Tuning a nanobody against ribosomal protein uL30

The target was the large ribosomal subunit protein uL30 from Roseiflexus castenholzii, used with this sequence: MSKLKITYRKSAIGYSHDQKATIRSLGLRRLNSVVVHDDTPTIRGMIFKVRHLVSVEELPDRDAPADHPGDDMKR

The starting binder was a nanobody, or single antibody variable domain, with this sequence: EVQLVESGGGLVQPGRSLTLSCAASGFTVSSNEMGWYRQAPGKQRELVAAIDGGSTDYADSVKGRFTISRDNAKNSIYLQMNSLRPEDTALYYCAAALSSNFKDYWGQGTQVTVSS

Predicted complex (target, then binder):
């Protein structure tokens, strides 16, 4: 199952209660903290809400073959 | 009561340095996210620097020039501003977000003016 690595980059001071609550619901307790979640529509919706406060890296599936070096767009 | 009191603003020439101070009371600066924000006339308030535990965040426009720091014994945060530019002219606010609620607390602000 694909994973998303989410890093809390920018302070939520001055942003809405809902955006602050979303950051905490993602498990981001302080600046520069990192969490990993399953790539689901729910998690992506949360990220979109706070997209200006976080950075996101799509992680390859743990079981993904290591011998596909030429396909850099989908893995 | 939560209080944030800024000091250290003033008029300085471009290229010079200035240090802002923010004394906090009613909570512990080491346990909560703190930051400096600024608002220039006719513009929206923007983040300058934030500190949260051992982590810091800076606006791109100030990276390499400004440094936020914390002194737990004085329950205070500071902003060291080097290589000041006219575009850094603004009212600078100290702010806190307490971990116990979703409420922001703001100081009254201290004016920084960079002009030749």
């Amino acid at each position: 199952m694909s994973k998303l690595k989410i890093t809390y980059r920018k302070s939520a001071i001055g942003y809405s209660h809902d955006q602050k609550a979303t950051i905490r619901s993602l498990g981001l307790r302080r600046l520069n903290s990192v969490v990993v979640h399953d790539d689901t529509p729910t998690i992506r919706g949360m990220i979109f809400k706070v997209r200006h406060l976080v950075s996101v890296e799509e992680l390859p599936d743990r079981d993904a073959p290591a011998d596909h070096p030429g396909d850099d767009m989908k893995r | 009561e939560v209080q944030l009191v800024e000091s250290g603003g003033g008029l300085v020439q471009p290229g010079r340095s200035l240090t802002l101070s923010c004394a906090a009371s009613g909570f512990t600066v080491s346990s909560n996210e703190m930051g400096w924000y600024r608002q220039a006339p006719g513009k929206q308030r923007e983040l300058v620097a934030a500190i949260d535990g051992g982590s810091t965040d800076y606006a791109d426009s100030v990276k390499g020039r400004f440094t936020i720091s914390r002194d737990n014994a004085k329950n205070s945060i500071y902003l060291q501003m080097n290589s000041l530019r006219p575009e850094d002219t603004a009212l600078y606010y100290c702010a806190a977000a307490l971990s116990s609620n979703f409420k922001d607390y703001w100081g009254q602000g201290t004016q920084v003016t960079v002009s030749s």

The site on uL30 takes in a loop running from Arg9 through Lys10, Ser11, Ala12, Ile13 and Gly14 to Tyr15, and the following helix, which presents His17, Lys20, Ala21 and Arg24. Arg30 and Leu31 in a second loop, and the strand residues Tyr8 and Asn32, complete a surface that mixes positive charges with polar and hydrophobic groups. Residues are numbered sequentially along each chain, so positions in the nanobody's framework and its binding loops (CDR1, CDR2 and CDR3) may differ from standard antibody numbering.

All structures and binding effects described here are computed estimates, and it would take experiments to confirm them. Each variant added one mutation to the incumbent, the best design up to that point, and was compared with it. The first incumbent was the starting nanobody, which the calculation could not place reliably on the target.

The first variant, F102Y, added a hydroxyl to an aromatic ring in CDR3 and was predicted to be neutral. It fared as poorly as the start, and with neither design settling into a dependable binding mode, there were no contacts to compare.

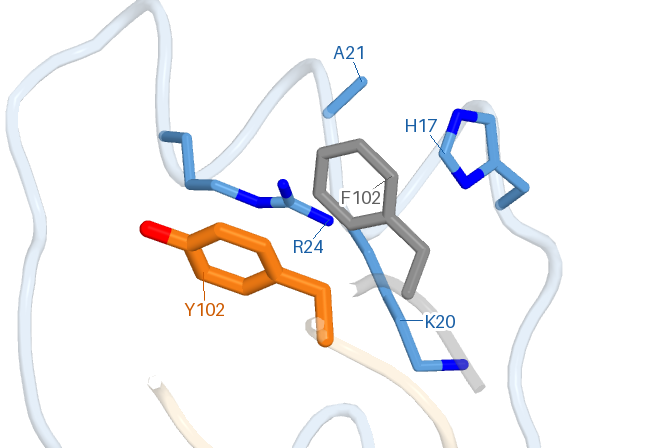
F102Y with target residues His17, Lys20, Ala21 and Arg24, showing the old side chain in gray, the new one in orange and the target's residues in blue. Each close-up shows one of several predicted models, with close polar atoms joined by dashes; the description keeps to bonds found in a majority of the models.

G35I, in CDR1, left the prediction just as poor. Replacing glycine with isoleucine supplied a branched hydrophobic side chain, but the nanobody's position on uL30 remained uncertain and the mutation was dropped.

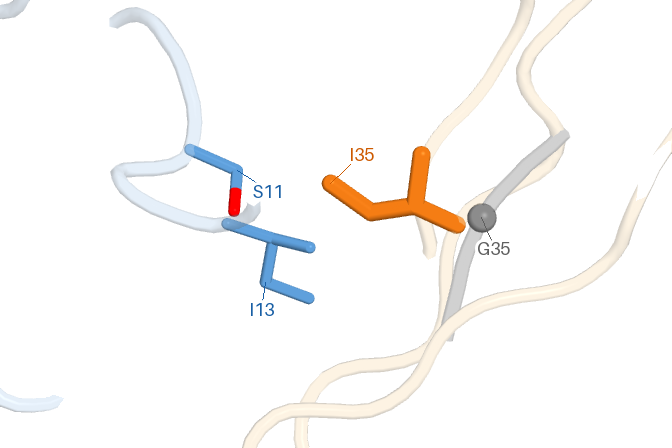
G35I with target residues Ser11 and Ile13.

In CDR2, A50R was neither favored nor disfavored by the calculation. A long, positively charged arginine in place of alanine produced no credible complex either, so the starting design stayed on.

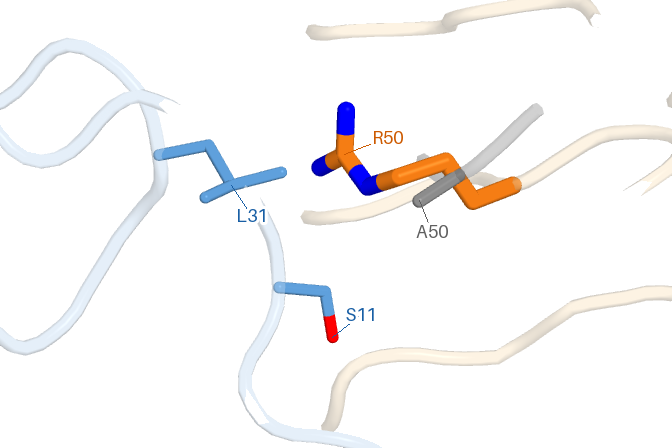
A50R with target residues Ser11 and Leu31.

With E33L in CDR1, predicted affinity increased. The nanobody now had a defined place on the target, with its new Leu33 resting against Ser11 and Ile13 of uL30. Glutamate is costly to bury without a partner for its charge, whereas leucine can cover a hydrophobic side chain such as Ile13 without that cost. This probably explains why removing an acid helped even against a positively charged site. The variant became the incumbent.

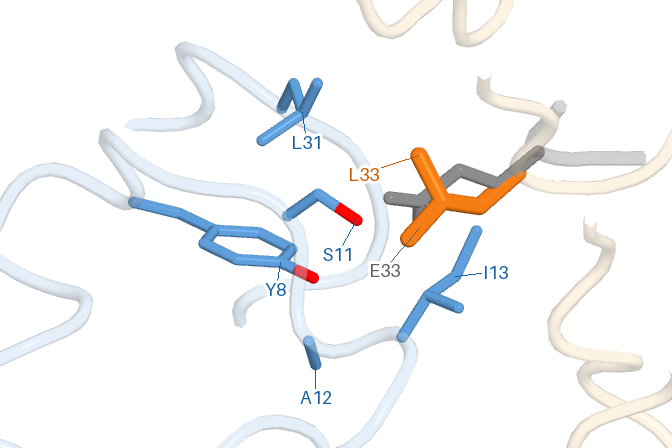
E33L with target residues Tyr8, Ser11, Ala12, Ile13 and Leu31.

L33I swapped that leucine for its isomer and was predicted to be roughly neutral. Where leucine had sat against target Ser11 and Ile13, isoleucine only grazed them, along with Tyr8, Arg29 and Leu31. The binder's Tyr37 lost its hydrogen bond to Ser11, and its Ala95 lost contact with Ile13. In exchange, binder Asp57 formed a salt bridge with target Lys74, and the backbones of binder Leu98 and Asn101 hydrogen bonded to target Arg24. The gains and losses may have cancelled, and Leu33 was kept.

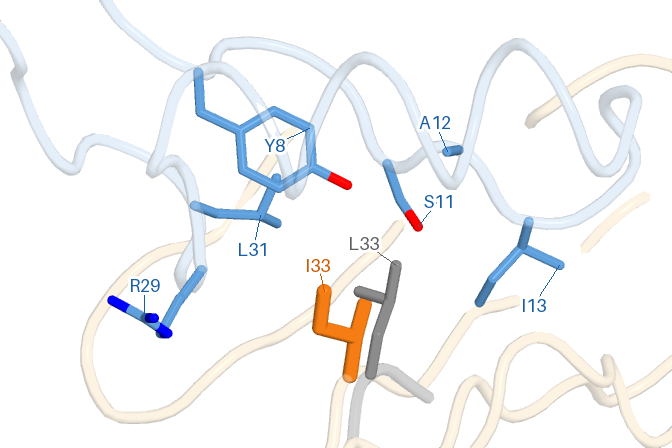
L33I with target residues Tyr8, Ser11, Ala12, Ile13, Arg29 and Leu31.

The CDR3 mutation A96V was computed to be favorable. Alanine and valine both made only marginal contact with target Ile13, so the contacts do not explain the gain. Valine's preference for an extended backbone might have steadied the base of CDR3, though that is conjecture. The incumbent now carried E33L and A96V.

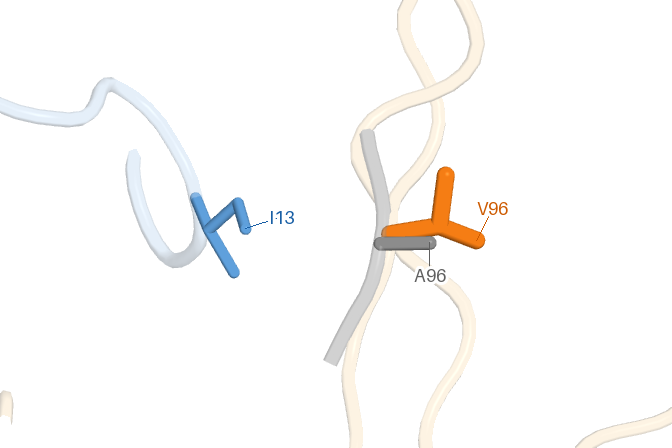
A96V with target residue Ile13.

On this background, F102Y left predicted affinity about the same. The binder's Phe102 lay along the target helix, against His17, Lys20, Ala21 and Arg24, and tyrosine covered the same residues. The ring common to both seemed to be doing the work, with no evident benefit from the hydroxyl, and phenylalanine stayed.

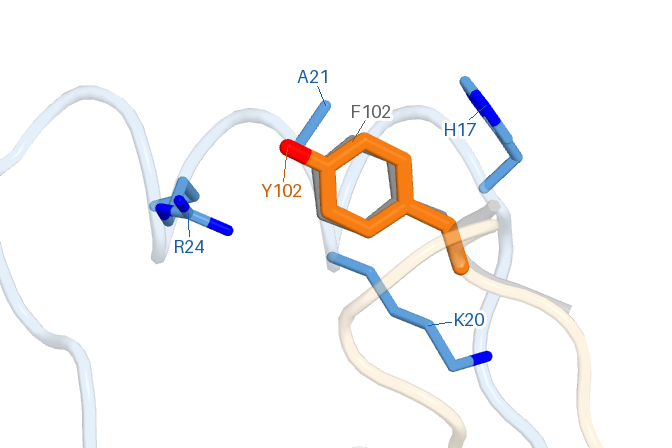
F102Y with target residues His17, Lys20, Ala21 and Arg24.

S55K, in CDR2, was strongly disfavored by the calculation. Ser55 had nestled against target Leu31 and Asn32 and made a hydrogen bond to the Leu31 backbone. With lysine there, the nanobody could no longer be placed with confidence. Lysine is probably too long to reproduce that close polar contact, and its charge may be unwelcome near a basic surface. The mutation was discarded.

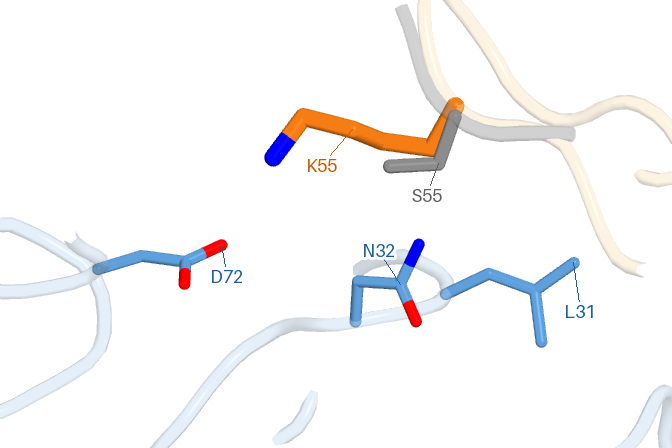
S55K with target residues Leu31, Asn32 and Asp72.

Predicted affinity decreased with A95L, at the start of CDR3. Leucine contacted target Ile13 as alanine had, but the surrounding interface shifted. Binder Tyr37 gained contact with target Gly14, while binder Asp57 met Leu31 and hydrogen bonded to the Ser11 backbone. Against that, target Ser11 lost its contact with Leu33 and its hydrogen bond with Tyr37, and binder Asp52 lost its hydrogen bond to the Leu31 backbone. The larger side chain seems to have pushed the partners into a poorer fit, so Ala95 was retained.

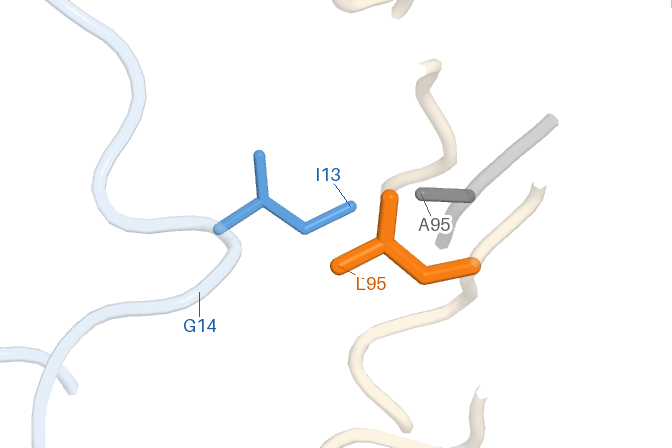
A95L with target residues Ile13 and Gly14.

A97F, two positions further along CDR3, was predicted to be highly beneficial. Alanine had already touched target Ile13 and Lys20, and phenylalanine kept the same partners. Its broad ring presumably filled more of the space between the target's loop and helix, covering the isoleucine and the hydrocarbon stem of the lysine. Although lysine ends in a charge, much of its length makes a good surface for a ring to lie on. A97F joined E33L and A96V in the incumbent.

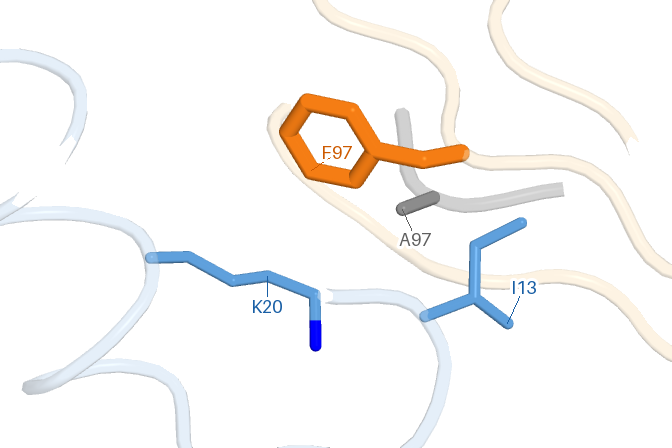
A97F with target residues Ile13 and Lys20.

Back in CDR1, L33Y was computed to be very unfavorable. Leucine's fit against target Ser11 and Ile13 gave way to a complex too uncertain to interpret. Given the results with glutamate and isoleucine, the position appeared to suit a medium-sized nonpolar side chain, and tyrosine's rigid ring and hydroxyl may have been more than it could hold. The incumbent was unchanged.

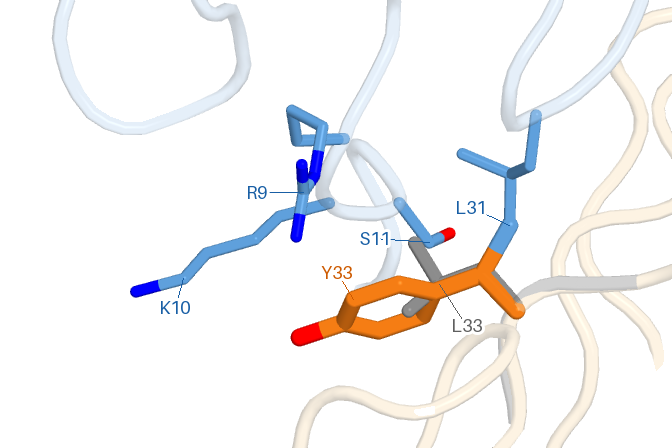
L33Y, with the old binder laid onto the new pose, and target residues Arg9, Lys10, Ser11 and Leu31.

The calculation strongly disfavored G35L. The binder's Gly35 had only brushed target Ile13, which might suggest a gap to fill, yet leucine left the nanobody without a reliable binding mode. There may be too little room for a bulky side chain here, a reading consistent with isoleucine's earlier failure to help. Glycine was kept.

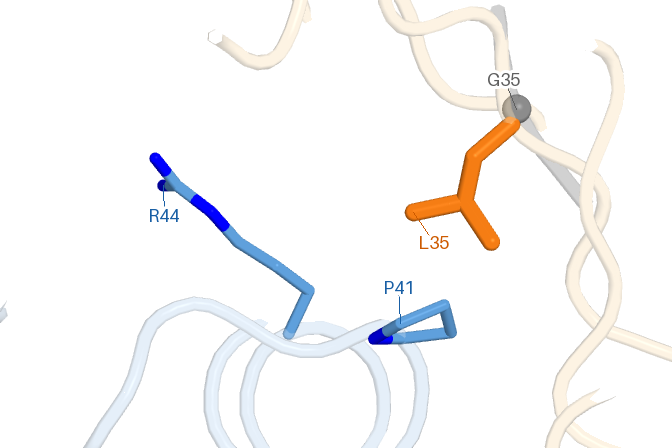
G35L, with the old binder laid onto the new pose, and target residues Pro41 and Arg44.

F102Y came up again, now alongside Phe97, and predicted affinity decreased sharply. Tyrosine stayed against target Ala21 and Arg24 and hydrogen bonded to the arginine, as did the backbone of binder Ser99. However, it gave up phenylalanine's contacts with His17 and Lys20, and binder Ser55 lost both its packing and its hydrogen bond with target Leu31. The new bonds apparently did not repay those losses, and Phe102 remained. A previously neutral mutation had become costly, perhaps because the interface with Phe97 had less freedom to accommodate the hydroxyl.

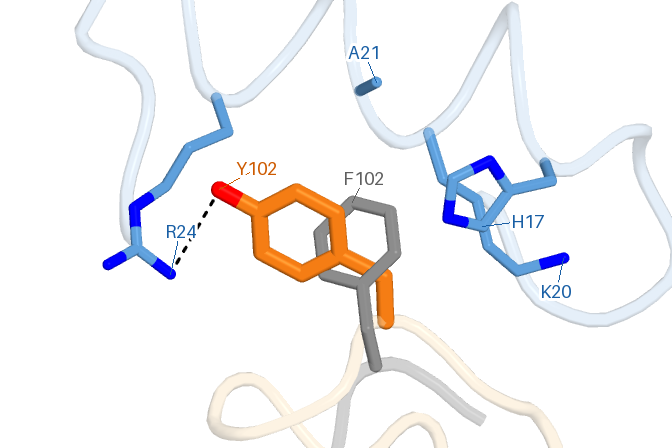
F102Y with target residues His17, Lys20, Ala21 and Arg24.

F97L exchanged an aromatic side chain for a smaller aliphatic one and was predicted to be deleterious. Leucine still reached target Ile13 and Lys20, and the binder's framework residue Trp106 picked up contact with Gly14. In CDR2, though, Ser55 came away from target Leu31 and Asn32, losing its hydrogen bond to the Leu31 backbone. Phenylalanine, which was retained, may both fill the local space and hold the nanobody at an angle that suits CDR2.

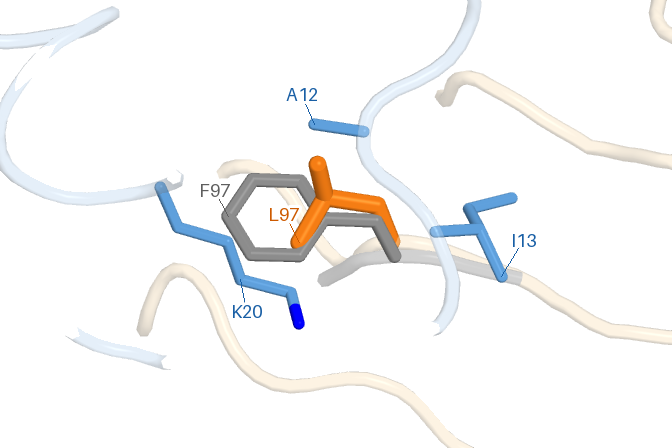
F97L with target residues Ala12, Ile13 and Lys20.

The CDR2 mutation D57T brought a large decrease in predicted affinity. Asp57 had formed a salt bridge with target Lys10, whereas the uncharged threonine hydrogen bonded to the backbone of Arg9. Binder Leu47 gained contact with Lys10, and binder Ser55 no longer rested against Leu31. A neutral hydrogen bond and some new packing were probably a poor substitute for pairing opposite charges on this basic loop, and the aspartate stayed.

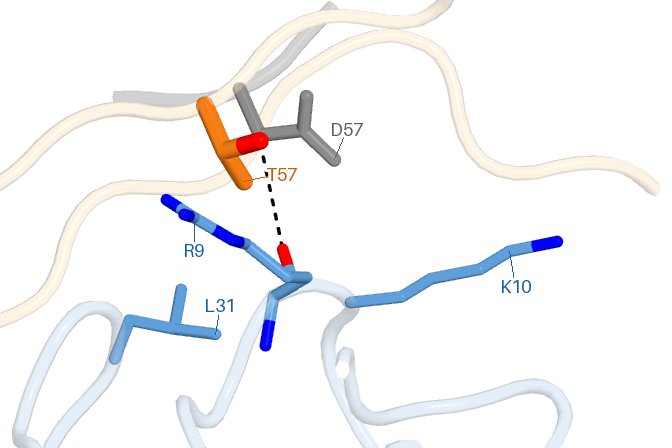
D57T with target residues Arg9, Lys10 and Leu31.

S55L was computed to be highly unfavorable. In the incumbent, Ser55 lay against target Leu31 and Asn32, hydrogen bonding to the Leu31 backbone and also to Asn32. Leucine kept only the packing against Asn32, while binder Trp106 gained contact with target Gly14. Since both lysine and leucine fared badly here, charge alone is an unlikely explanation, and serine's small size and hydroxyl probably mattered more. The mutation was not carried forward.

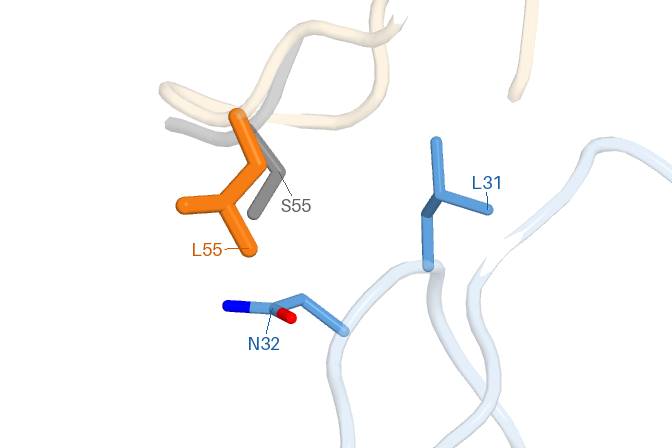
S55L with target residues Leu31 and Asn32.

When L33I was repeated with Val96 and Phe97 present, the calculation disfavored it. Isoleucine kept leucine's contacts with target Ser11 and Ile13 and added Leu31. The backbone of binder Ser99 also bonded to Arg24, and binder Trp106 reached Gly14. Yet the hydrogen bond from binder Tyr37 to Ser11 disappeared, as did Ser55's packing and hydrogen bond with Leu31. The Tyr37 bond was lost in both L33I variants, suggesting that branching close to the backbone disturbs the fit around Ser11. Leucine stayed in place.

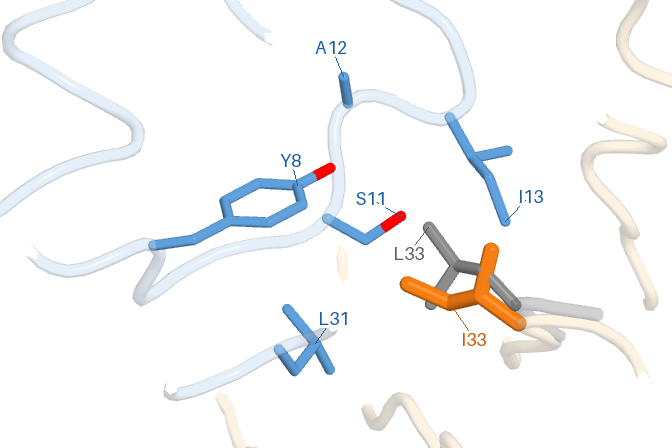
L33I with target residues Tyr8, Ser11, Ala12, Ile13 and Leu31.

D104V, in CDR3, was predicted to be severely deleterious. Asp104 had leaned on target Ile13, hydrogen bonded to the Gly14 backbone and formed a salt bridge with Lys20, engaging loop and helix together. Valine can supply neither polar interaction, which is a likely reason that no trustworthy complex emerged. The incumbent kept its aspartate.

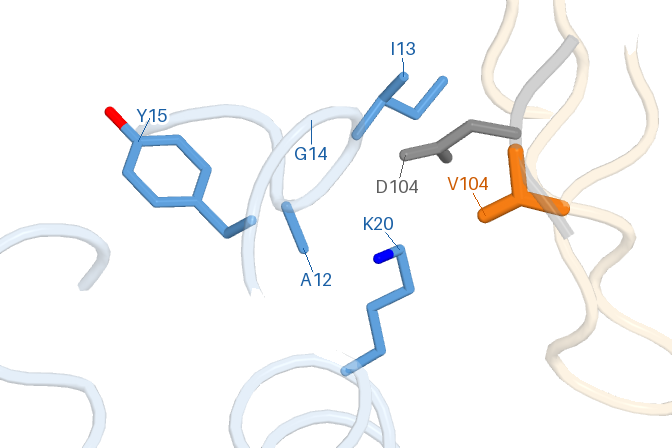
D104V with target residues Ala12, Ile13, Gly14, Tyr15 and Lys20.

The best design overall carried E33L, A96V and A97F. The calculation favored it strongly over the start, although confidence in its modelled interface was only moderate. Its sequence was: EVQLVESGGGLVQPGRSLTLSCAASGFTVSSNLMGWYRQAPGKQRELVAAIDGGSTDYADSVKGRFTISRDNAKNSIYLQMNSLRPEDTALYYCAVFLSSNFKDYWGQGTQVTVSS

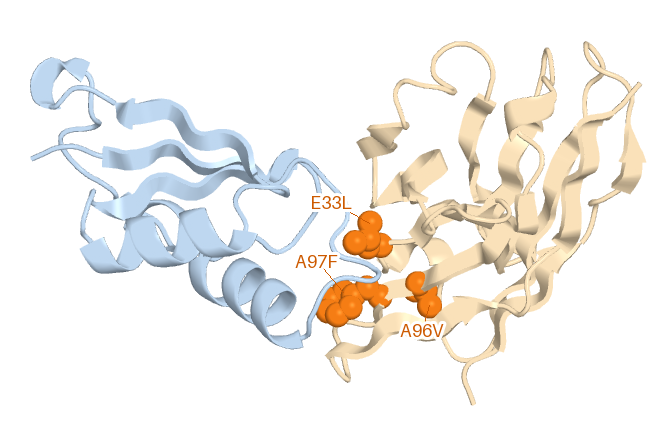
The whole final complex, with uL30 in pale blue, the nanobody in pale orange and the side chains changed by E33L, A96V and A97F as orange spheres.

Taken together, the predictions favor a binder that surrounds the target's Ile13 with nonpolar side chains of the appropriate size: leucine at 33, a small alanine at 95 and phenylalanine at 97, supported by framework Tyr37 and Trp106. Valine is preferred to alanine at 96, for reasons the contacts leave open. Along the target helix, the favored arrangement has binder Phe97 against Lys20 and Phe102 across His17, Lys20, Ala21 and Arg24.

Around that core, the predictions favor short polar side chains. Aspartates at binder positions 57 and 104 pair with target Lys10 and Lys20, and Asp104 also holds the Gly14 backbone. Binder Asp52 and Ser55 hydrogen bond to the backbone of target Leu31, while the hydroxyl of Tyr37 engages Ser11. The calculations argue against glutamate, tyrosine or isoleucine at 33, added bulk at 35, 55 or 95, a smaller residue at 97, tyrosine at 102, and the loss of either salt bridge. New contacts were generally not worth having when they came at the expense of the existing hold on the target's Ser11 and Leu31.